User: The target is an XRE family transcriptional regulator from Campylobacterales.

Target sequence: MNKKINNLSTDELYILIGKNVARLRSEANLSQLELSLEMGNKSPSLVSAAELYANKRKFNIAQLHKIAKILDIDISEFFKEL

Starting antibody Fv, numbered sequentially along each chain: VH: QVQLQQSGAELVRPGTSVKISCKASGYDFTELIIGWVKQRPGHGLEWIGDINAKEGYANYNEKFKGKATLTADTSSSTAYMQLSSLTSEDSAVYFCATDYLLKEYWGQGTTLTVSS VL: DIQMTQSSSSFSVSLGDRTTITCKASEDIDDNLAWFQQKPGNAPRLLISGASSLETGVPSRFSGSGSGKDYTLSITSLQTEDVATYYCQQTYGDVYTFGGGTKLEIK

Here is the predicted structure of the unmutated complex.
Amino acid sequence: MNKKINNLSTDELYILIGKNVARLRSEANLSQLELSLEMGNKSPSLVSAAELYANKRKFNIAQLHKIAKILDIDISEFFKEL
Amino acid sequence: QVQLQQSGAELVRPGTSVKISCKASGYDFTELIIGWVKQRPGHGLEWIGDINAKEGYANYNEKFKGKATLTADTSSSTAYMQLSSLTSEDSAVYFCATDYLLKEYWGQGTTLTVSS
Amino acid sequence: DIQMTQSSSSFSVSLGDRTTITCKASEDIDDNLAWFQQKPGNAPRLLISGASSLETGVPSRFSGSGSGKDYTLSITSLQTEDVATYYCQQTYGDVYTFGGGTKLEIK
Repeated sequence: MNKKINNLSTDELYILIGKNVARLRSEANLSQLELSLEMGNKSPSLVSAAELYANKRKFNIAQLHKIAKILDIDISEFFKEL
Repeated sequence: QVQLQQSGAELVRPGTSVKISCKASGYDFTELIIGWVKQRPGHGLEWIGDINAKEGYANYNEKFKGKATLTADTSSSTAYMQLSSLTSEDSAVYFCATDYLLKEYWGQGTTLTVSS
Repeated sequence: DIQMTQSSSSFSVSLGDRTTITCKASEDIDDNLAWFQQKPGNAPRLLISGASSLETGVPSRFSGSGSGKDYTLSITSLQTEDVATYYCQQTYGDVYTFGGGTKLEIK
């Protein structure tokens, strides 16, 4: 079975996830700060870095689960090809 | 070619301000977080802060709050750091840096000399 | 802010030897640890990211290990071009921080 996501390296997968979070957050009309505050964070630093995979900063599964609940979407949306 | 090009060396008097630029070429600037680093002789590296080029939000090391102001201009693909109320303690080499497509890039450094 | 401590400010090491440089964080940084090499007059060069991921173009004699608060840069078969100052950096917190640096010299 050829699964296109499974052909990505781990780094490429984290880049994809970050891009999907940014897209889905923007479609929900939330700033990085607004999303961060809803996640229980005090600043947008995690969201800002992880959306870009800057310095290999990434969203973990617990964080993706929170974001999916906040955005009212299926967690699988973060793995959608762009 | 992907590059960060910083503005040139500055010689300034205490109590004034200076603005150092970091121009990004060969990037999608809206995908960058630009970090700024201070290096005094004998003091190693200090992280000043960073700015998300698209969102405009800046994070500052507490030590540099009130000293440094970070901005980004997407139309010119240039990040800026303004340093205010300069003292001899601000004399250093300042670098900008970014991570792009899994590779890290650094500017060439800008030497600031604050001299009475 | 998360403080990063490099226990040694300098080492003198023979060519061809193995050396290690250690870095301790004030709290668990979940492998968000980078190692940099800097030679006089140059910008720092990234060697290792994510505690153990070797950057493209960095010789395989460099490696990173550790977890939690304790991290190590290892250089096997030391060569003359490895004379430099080495810094760790955490990228876990809102504000990144560097260790104080370790200068590597040849005996």

Advisor: Every structure and outcome here is predicted, and none rests on measurement.

User: Evaluate how changing VL serine 53 to arginine affects the starting design, our first template.

Advisor: It probably matches the template, which stays. In CDR-L2, Ser53 only grazes target Lys56. Arginine forms a salt bridge with target Asp11, and VL Glu55 gains one with Lys56. However, the arginine lies against that positive lysine, and packing on target Ile15, Ala54 and Asn55 thins, so the effects may cancel.

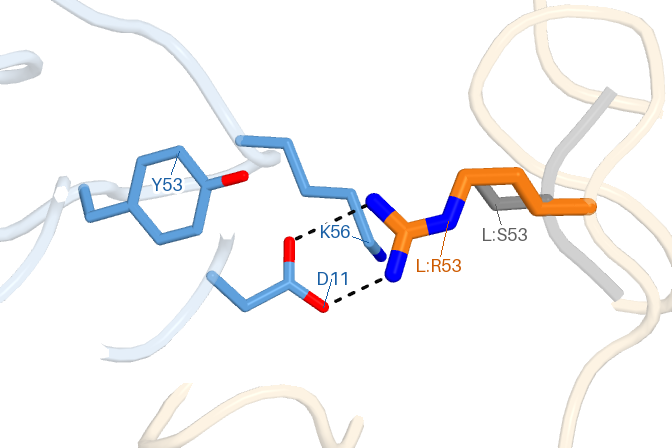
VL serine 53 (gray) to arginine (orange), with target Asp11, Tyr53 and Lys56 (blue). These views use one predicted model apiece and draw its polar contacts as dashes; the text counts only contacts that most of the models share.

User: Could changing VL serine 53 to glutamate weaken the interaction?

Advisor: Unlikely; predicted binding stays similar, and the template is unchanged. Glutamate pairs with target Lys56 but approaches target Asp11. With oppositely charged neighbors, either charge here seems to bring both attraction and repulsion.

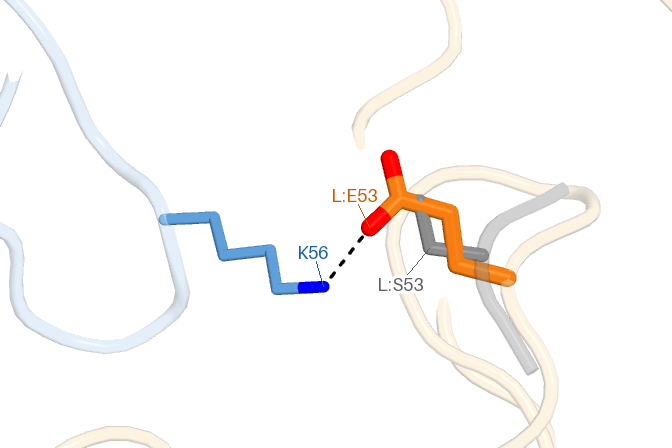
VL serine 53 to glutamate, beside target Lys56.

User: I need a binder at least as good as the template. Does VH asparagine 52 to tyrosine clear that bar?

Advisor: No, it is predicted to fall short. This CDR-H2 asparagine hydrogen-bonds to target Ser48. Tyrosine trades that bond for packing against target Gln32 and Leu52, while contacts with target Ser45, Asn55 and Arg57 drop away elsewhere. The bulky ring may shift how the antibody sits.

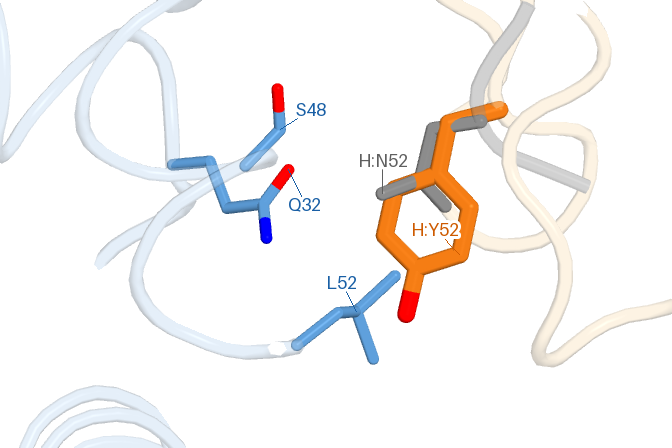
VH asparagine 52 to tyrosine, with target Gln32, Ser48 and Leu52.

User: Evaluate VH asparagine 59 to glutamine against the template.

Advisor: It probably performs about the same, so asparagine stays. Both amides hydrogen-bond from CDR-H2 to target Ser45, and the extra length adds no new contact.

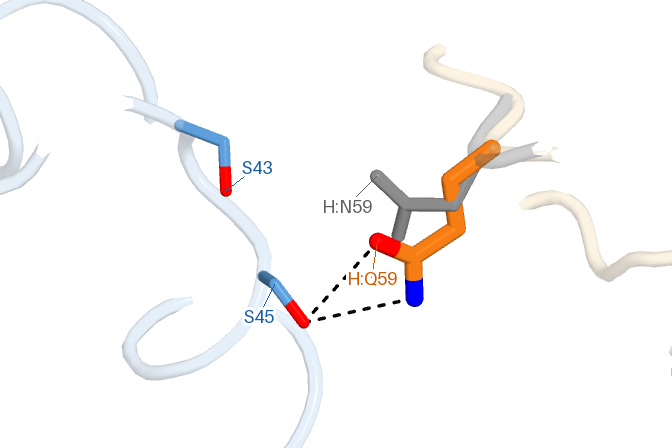
VH asparagine 59 to glutamine, near target Ser43 and Ser45.

User: Could combining VH glutamate 104 to tyrosine, VL tyrosine 92 to arginine and VL glycine 93 to serine weaken the interaction?

Advisor: Unlikely; this design is expected to strengthen it and becomes the template. In CDR-L3, position 92 switches from resting against target Arg57 to hydrogen-bonding it through the binder's backbone, and Ser93 now brushes it. VL Asp94 gives up a hydrogen bond to target Ser43 for a salt bridge with Arg57. VL Tyr96 settles against target Asn55, and VH Ile33 against target Ala54. Position 104, in CDR-H3, scarcely reaches Asn55 either way. A better-seated CDR-L3 may explain the gain, but no single change can take credit.

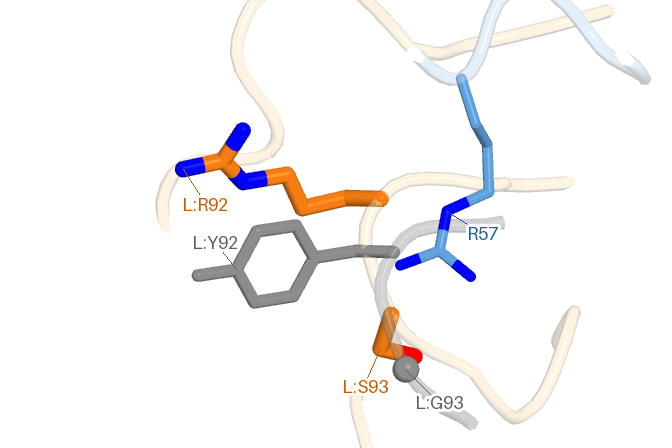
VL tyrosine 92 to arginine and glycine 93 to serine, with target Arg57.

User: Does VL asparagine 32 to leucine at least equal this template?

Advisor: Yes, it is predicted to surpass it and is carried forward. The CDR-L1 asparagine only skims target Lys56 and Lys58, whereas leucine lies against Lys56. Lysine's long hydrocarbon stem suits a nonpolar neighbor, which may outweigh VH Ile33 losing its packing on target Ala49 and Ala54.

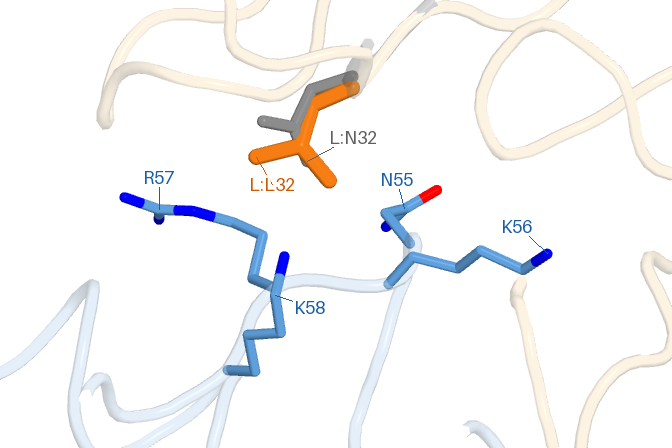
VL asparagine 32 to leucine, beside target Asn55 through Lys58.

User: Evaluate three VL changes together: serine 53 to aspartate, threonine 91 to glutamine and serine 93 to aspartate.

Advisor: This design probably underperforms the template by a wide margin. Asp53 replaces serine's current hydrogen bond to target Lys56 with a salt bridge, and position 93 stays marginal. In CDR-L3, Gln91 keeps threonine's other contacts but loses its hydrogen bond to the backbone of target Asn55. VL Leu32 and Tyr96 also lose their packing along target Asn55 to Arg57. A poorer fit to that loop is plausible, though the changes cannot be separated.

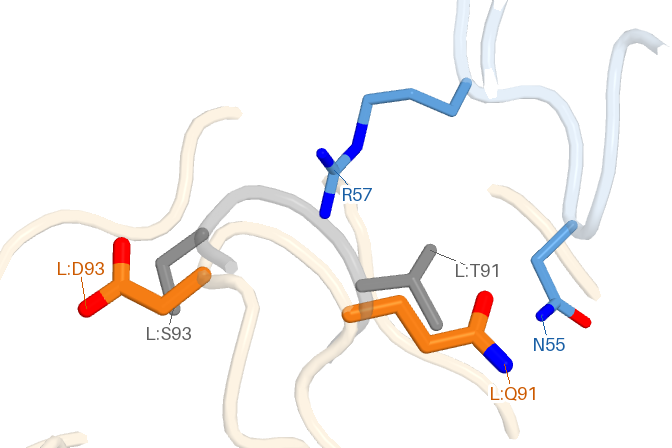
VL threonine 91 to glutamine and serine 93 to aspartate, with target Asn55 and Arg57.

User: Could VH asparagine 52 to aspartate weaken the interaction?

Advisor: Yes, predicted binding is far weaker. The hydrogen bond to target Ser48 survives, but VH Asn59 and VL Asp94 lose theirs to target Ser45, and VL Tyr96 slips off target Asn55. The local contact does not explain this; perhaps the site tolerates a charge poorly.

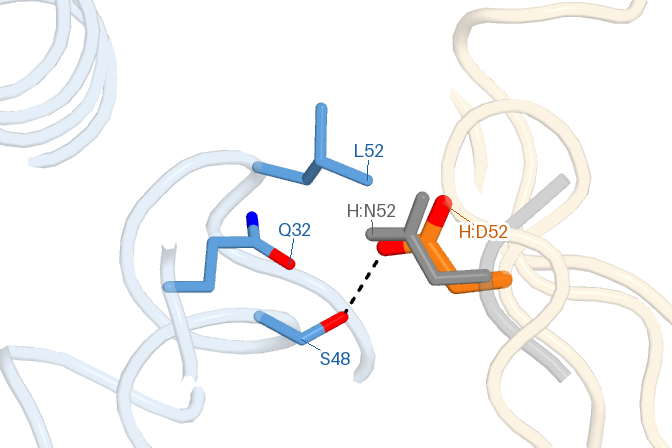
VH asparagine 52 to aspartate, with target Gln32, Ser48 and Leu52.

User: I need to match the template or better. Do VH asparagine 59 to histidine, aspartate 99 to valine and tyrosine 104 to serine together manage that?

Advisor: No, the design is expected to fall short. His59 keeps the hydrogen bond to target Ser45 and adds packing, while Ser104 loses a faint contact with target Asn55. In CDR-H3, Asp99 sits against target Ala54 and Asn55 and bonds to the latter's backbone, whereas valine hardly reaches Asn55. Losing that polar anchor is a plausible cause, though it is not tested alone.

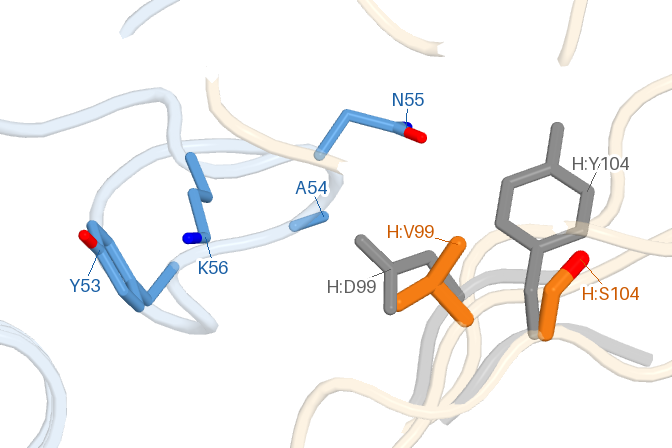
VH aspartate 99 to valine and tyrosine 104 to serine, near target Tyr53 through Lys56.

User: Evaluate VH isoleucine 33 to histidine, VH tyrosine 57 to serine and VL threonine 91 to tryptophan as one design.

Advisor: It probably falls far below the template. In CDR-H1, His33 retains contact with target Leu52, adds Ala49 and Ala54, and hydrogen-bonds to Ser48. In CDR-H2, Ser57 keeps target Pro44, loses Ser43 and bonds to Gln32. Trp91 leans on target Asn55 and Lys56 but forfeits the hydrogen bonds to Asn55 and Arg57. VH Asn59 also loses its bond to target Ser45. The new contacts apparently cannot replace the old ones.

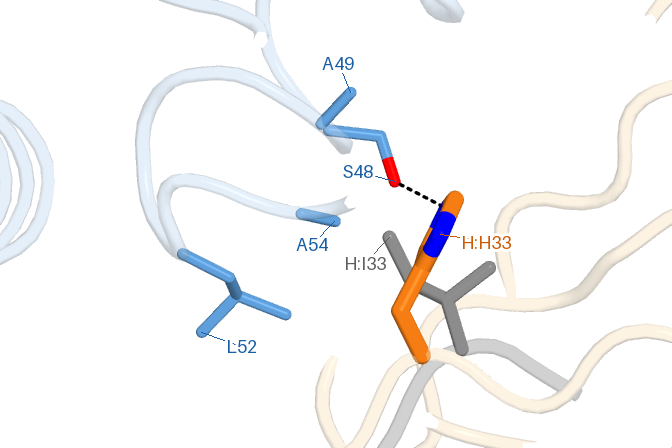
VH isoleucine 33 to histidine, with target Ser48, Ala49, Leu52 and Ala54.

User: Could VH tyrosine 100 to proline weaken the interaction?

Advisor: Unlikely; it is predicted to strengthen it, and this becomes the template. Neither residue makes lasting contact with the target, and VL Asp94 loses its hydrogen bond to target Ser45, so contacts do not explain the gain. Proline restricts the backbone and might hold CDR-H3 in a useful shape.

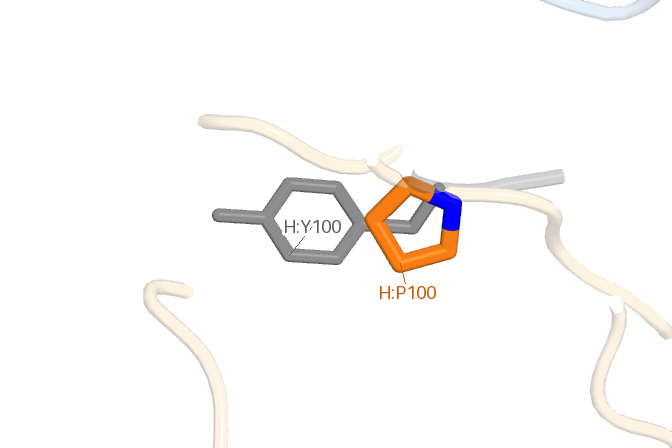
VH tyrosine 100 to proline, with no target residue close enough to show.

User: Is VH isoleucine 33 to glutamate at least as good as the template?

Advisor: No, it is predicted to fall far short. Isoleucine rests against target Leu52, but the glutamate design cannot be placed reliably, so its contacts are unknown. Burying a charge beside that nonpolar side chain would probably be costly.

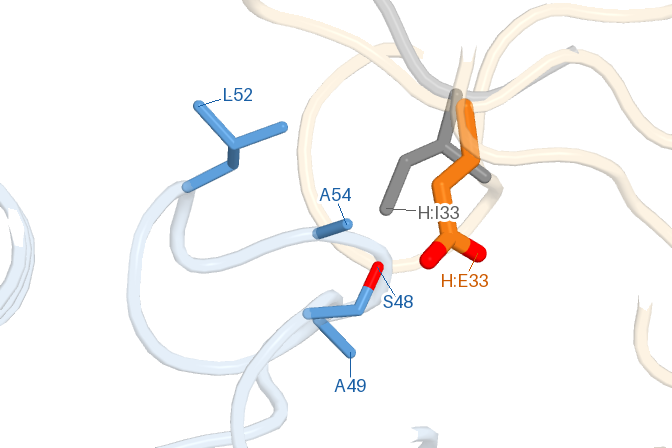
VH isoleucine 33 to glutamate, laid onto the template's pose, with target Ser48, Ala49, Leu52 and Ala54.

User: Evaluate how VL tyrosine 96 to aspartate affects the binder.

Advisor: It probably underperforms the template badly. The CDR-L3 ring lies against target Asn55 and Arg57, while the short aspartate merely grazes Asn55. The backbones of VL Thr91 and Arg92 also lose their hydrogen bonds to Arg57, suggesting that the ring helps position that arginine.

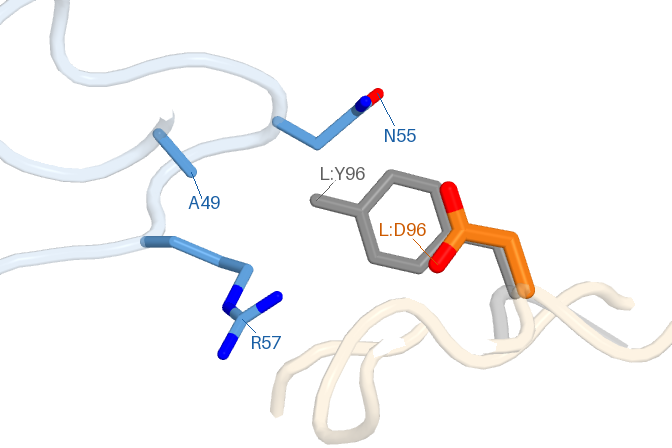
VL tyrosine 96 to aspartate, with target Ala49, Asn55 and Arg57.

User: Could returning VL serine 93 to glycine weaken the interaction?

Advisor: Unlikely; modelled binding stays similar, and the template keeps serine. Both residues only brush target Arg57, while the hydrogen bond to target Ser45 passes from VH Asn59 to VL Asp94. The serine seems to contribute little here.

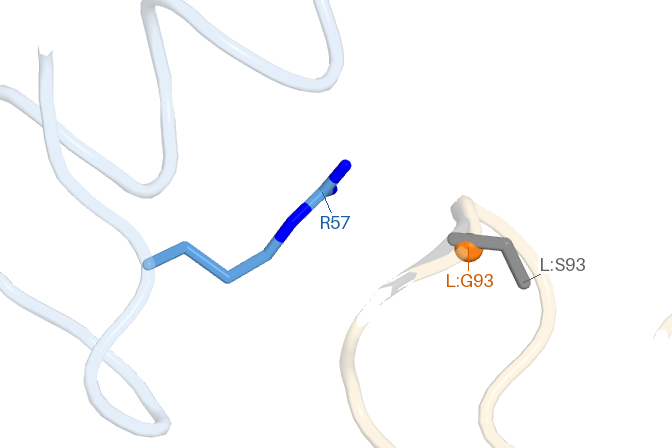
VL serine 93 to glycine, near target Arg57.

User: Does a design with VH glutamate 31 to aspartate, VL leucine 32 to isoleucine and VL tyrosine 96 to glutamate meet the template's standard?

Advisor: No, it is expected to miss by a long way. Position 31, in CDR-H1, stays at the fringe of target Leu52. Ile32 loses leucine's close fit to target Lys56. Glu96 hydrogen-bonds to target Asn55 but lacks the ring's packing, and VL Thr91 loses its backbone bond to target Arg57. This echoes aspartate at 96, although the other changes may contribute.

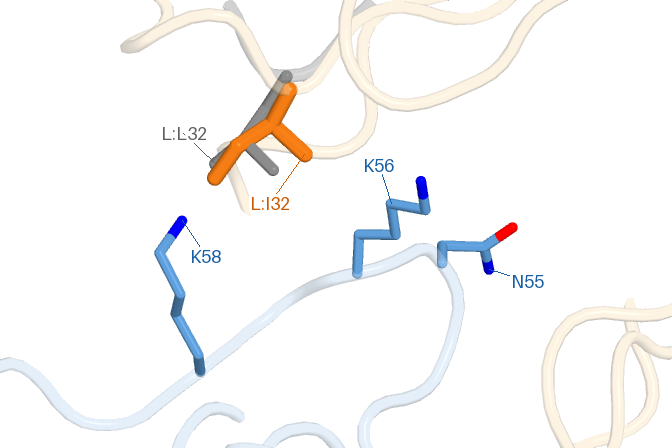
VL leucine 32 to isoleucine, with target Asn55, Lys56 and Lys58.

User: Which design is best overall, and what does this target want?

Advisor: The best carries VH Pro100 and Tyr104 with VL Leu32, Arg92 and Ser93. It is predicted to be far better than the start, with a confidently modelled interface.

Its sequence: VH: QVQLQQSGAELVRPGTSVKISCKASGYDFTELIIGWVKQRPGHGLEWIGDINAKEGYANYNEKFKGKATLTADTSSSTAYMQLSSLTSEDSAVYFCATDPLLKYYWGQGTTLTVSS VL: DIQMTQSSSSFSVSLGDRTTITCKASEDIDDLLAWFQQKPGNAPRLLISGASSLETGVPSRFSGSGSGKDYTLSITSLQTEDVATYYCQQTRSDVYTFGGGTKLEIK

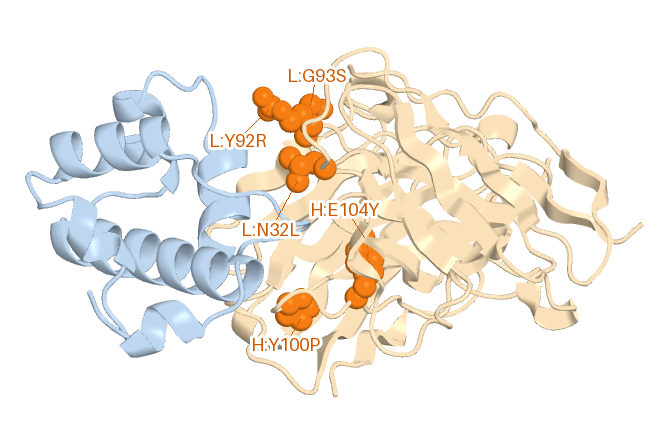
The final complex, with the target pale blue, the binder pale orange and side chains differing from the start as orange spheres.

The predictions favor a close fit to the target loop from Ala54 to Arg57. That means leucine at VL 32 against target Lys56, an aromatic ring at VL 96 against Asn55 and Arg57, and compact polar residues, VH Asp99 and VL Thr91, bonding to Asn55's backbone. The backbones of VL 91 and 92 and the charge of VL Asp94 hold Arg57.

Along the neighboring target helix, they favor nonpolar VH Ile33 on Leu52, small, neutral VH Asn52 at Ser48, and either amide at VH 59 for Ser45. Proline is favored at VH 100 despite making no steady contact.

They argue against acids at VH 33, VH 52 and VL 96, and against tyrosine at VH 52. Larger residues at VL 91 and valine at VH 99 are also suspect, though seen only in combinations. Adding either charge at VL 53 brings no predicted gain.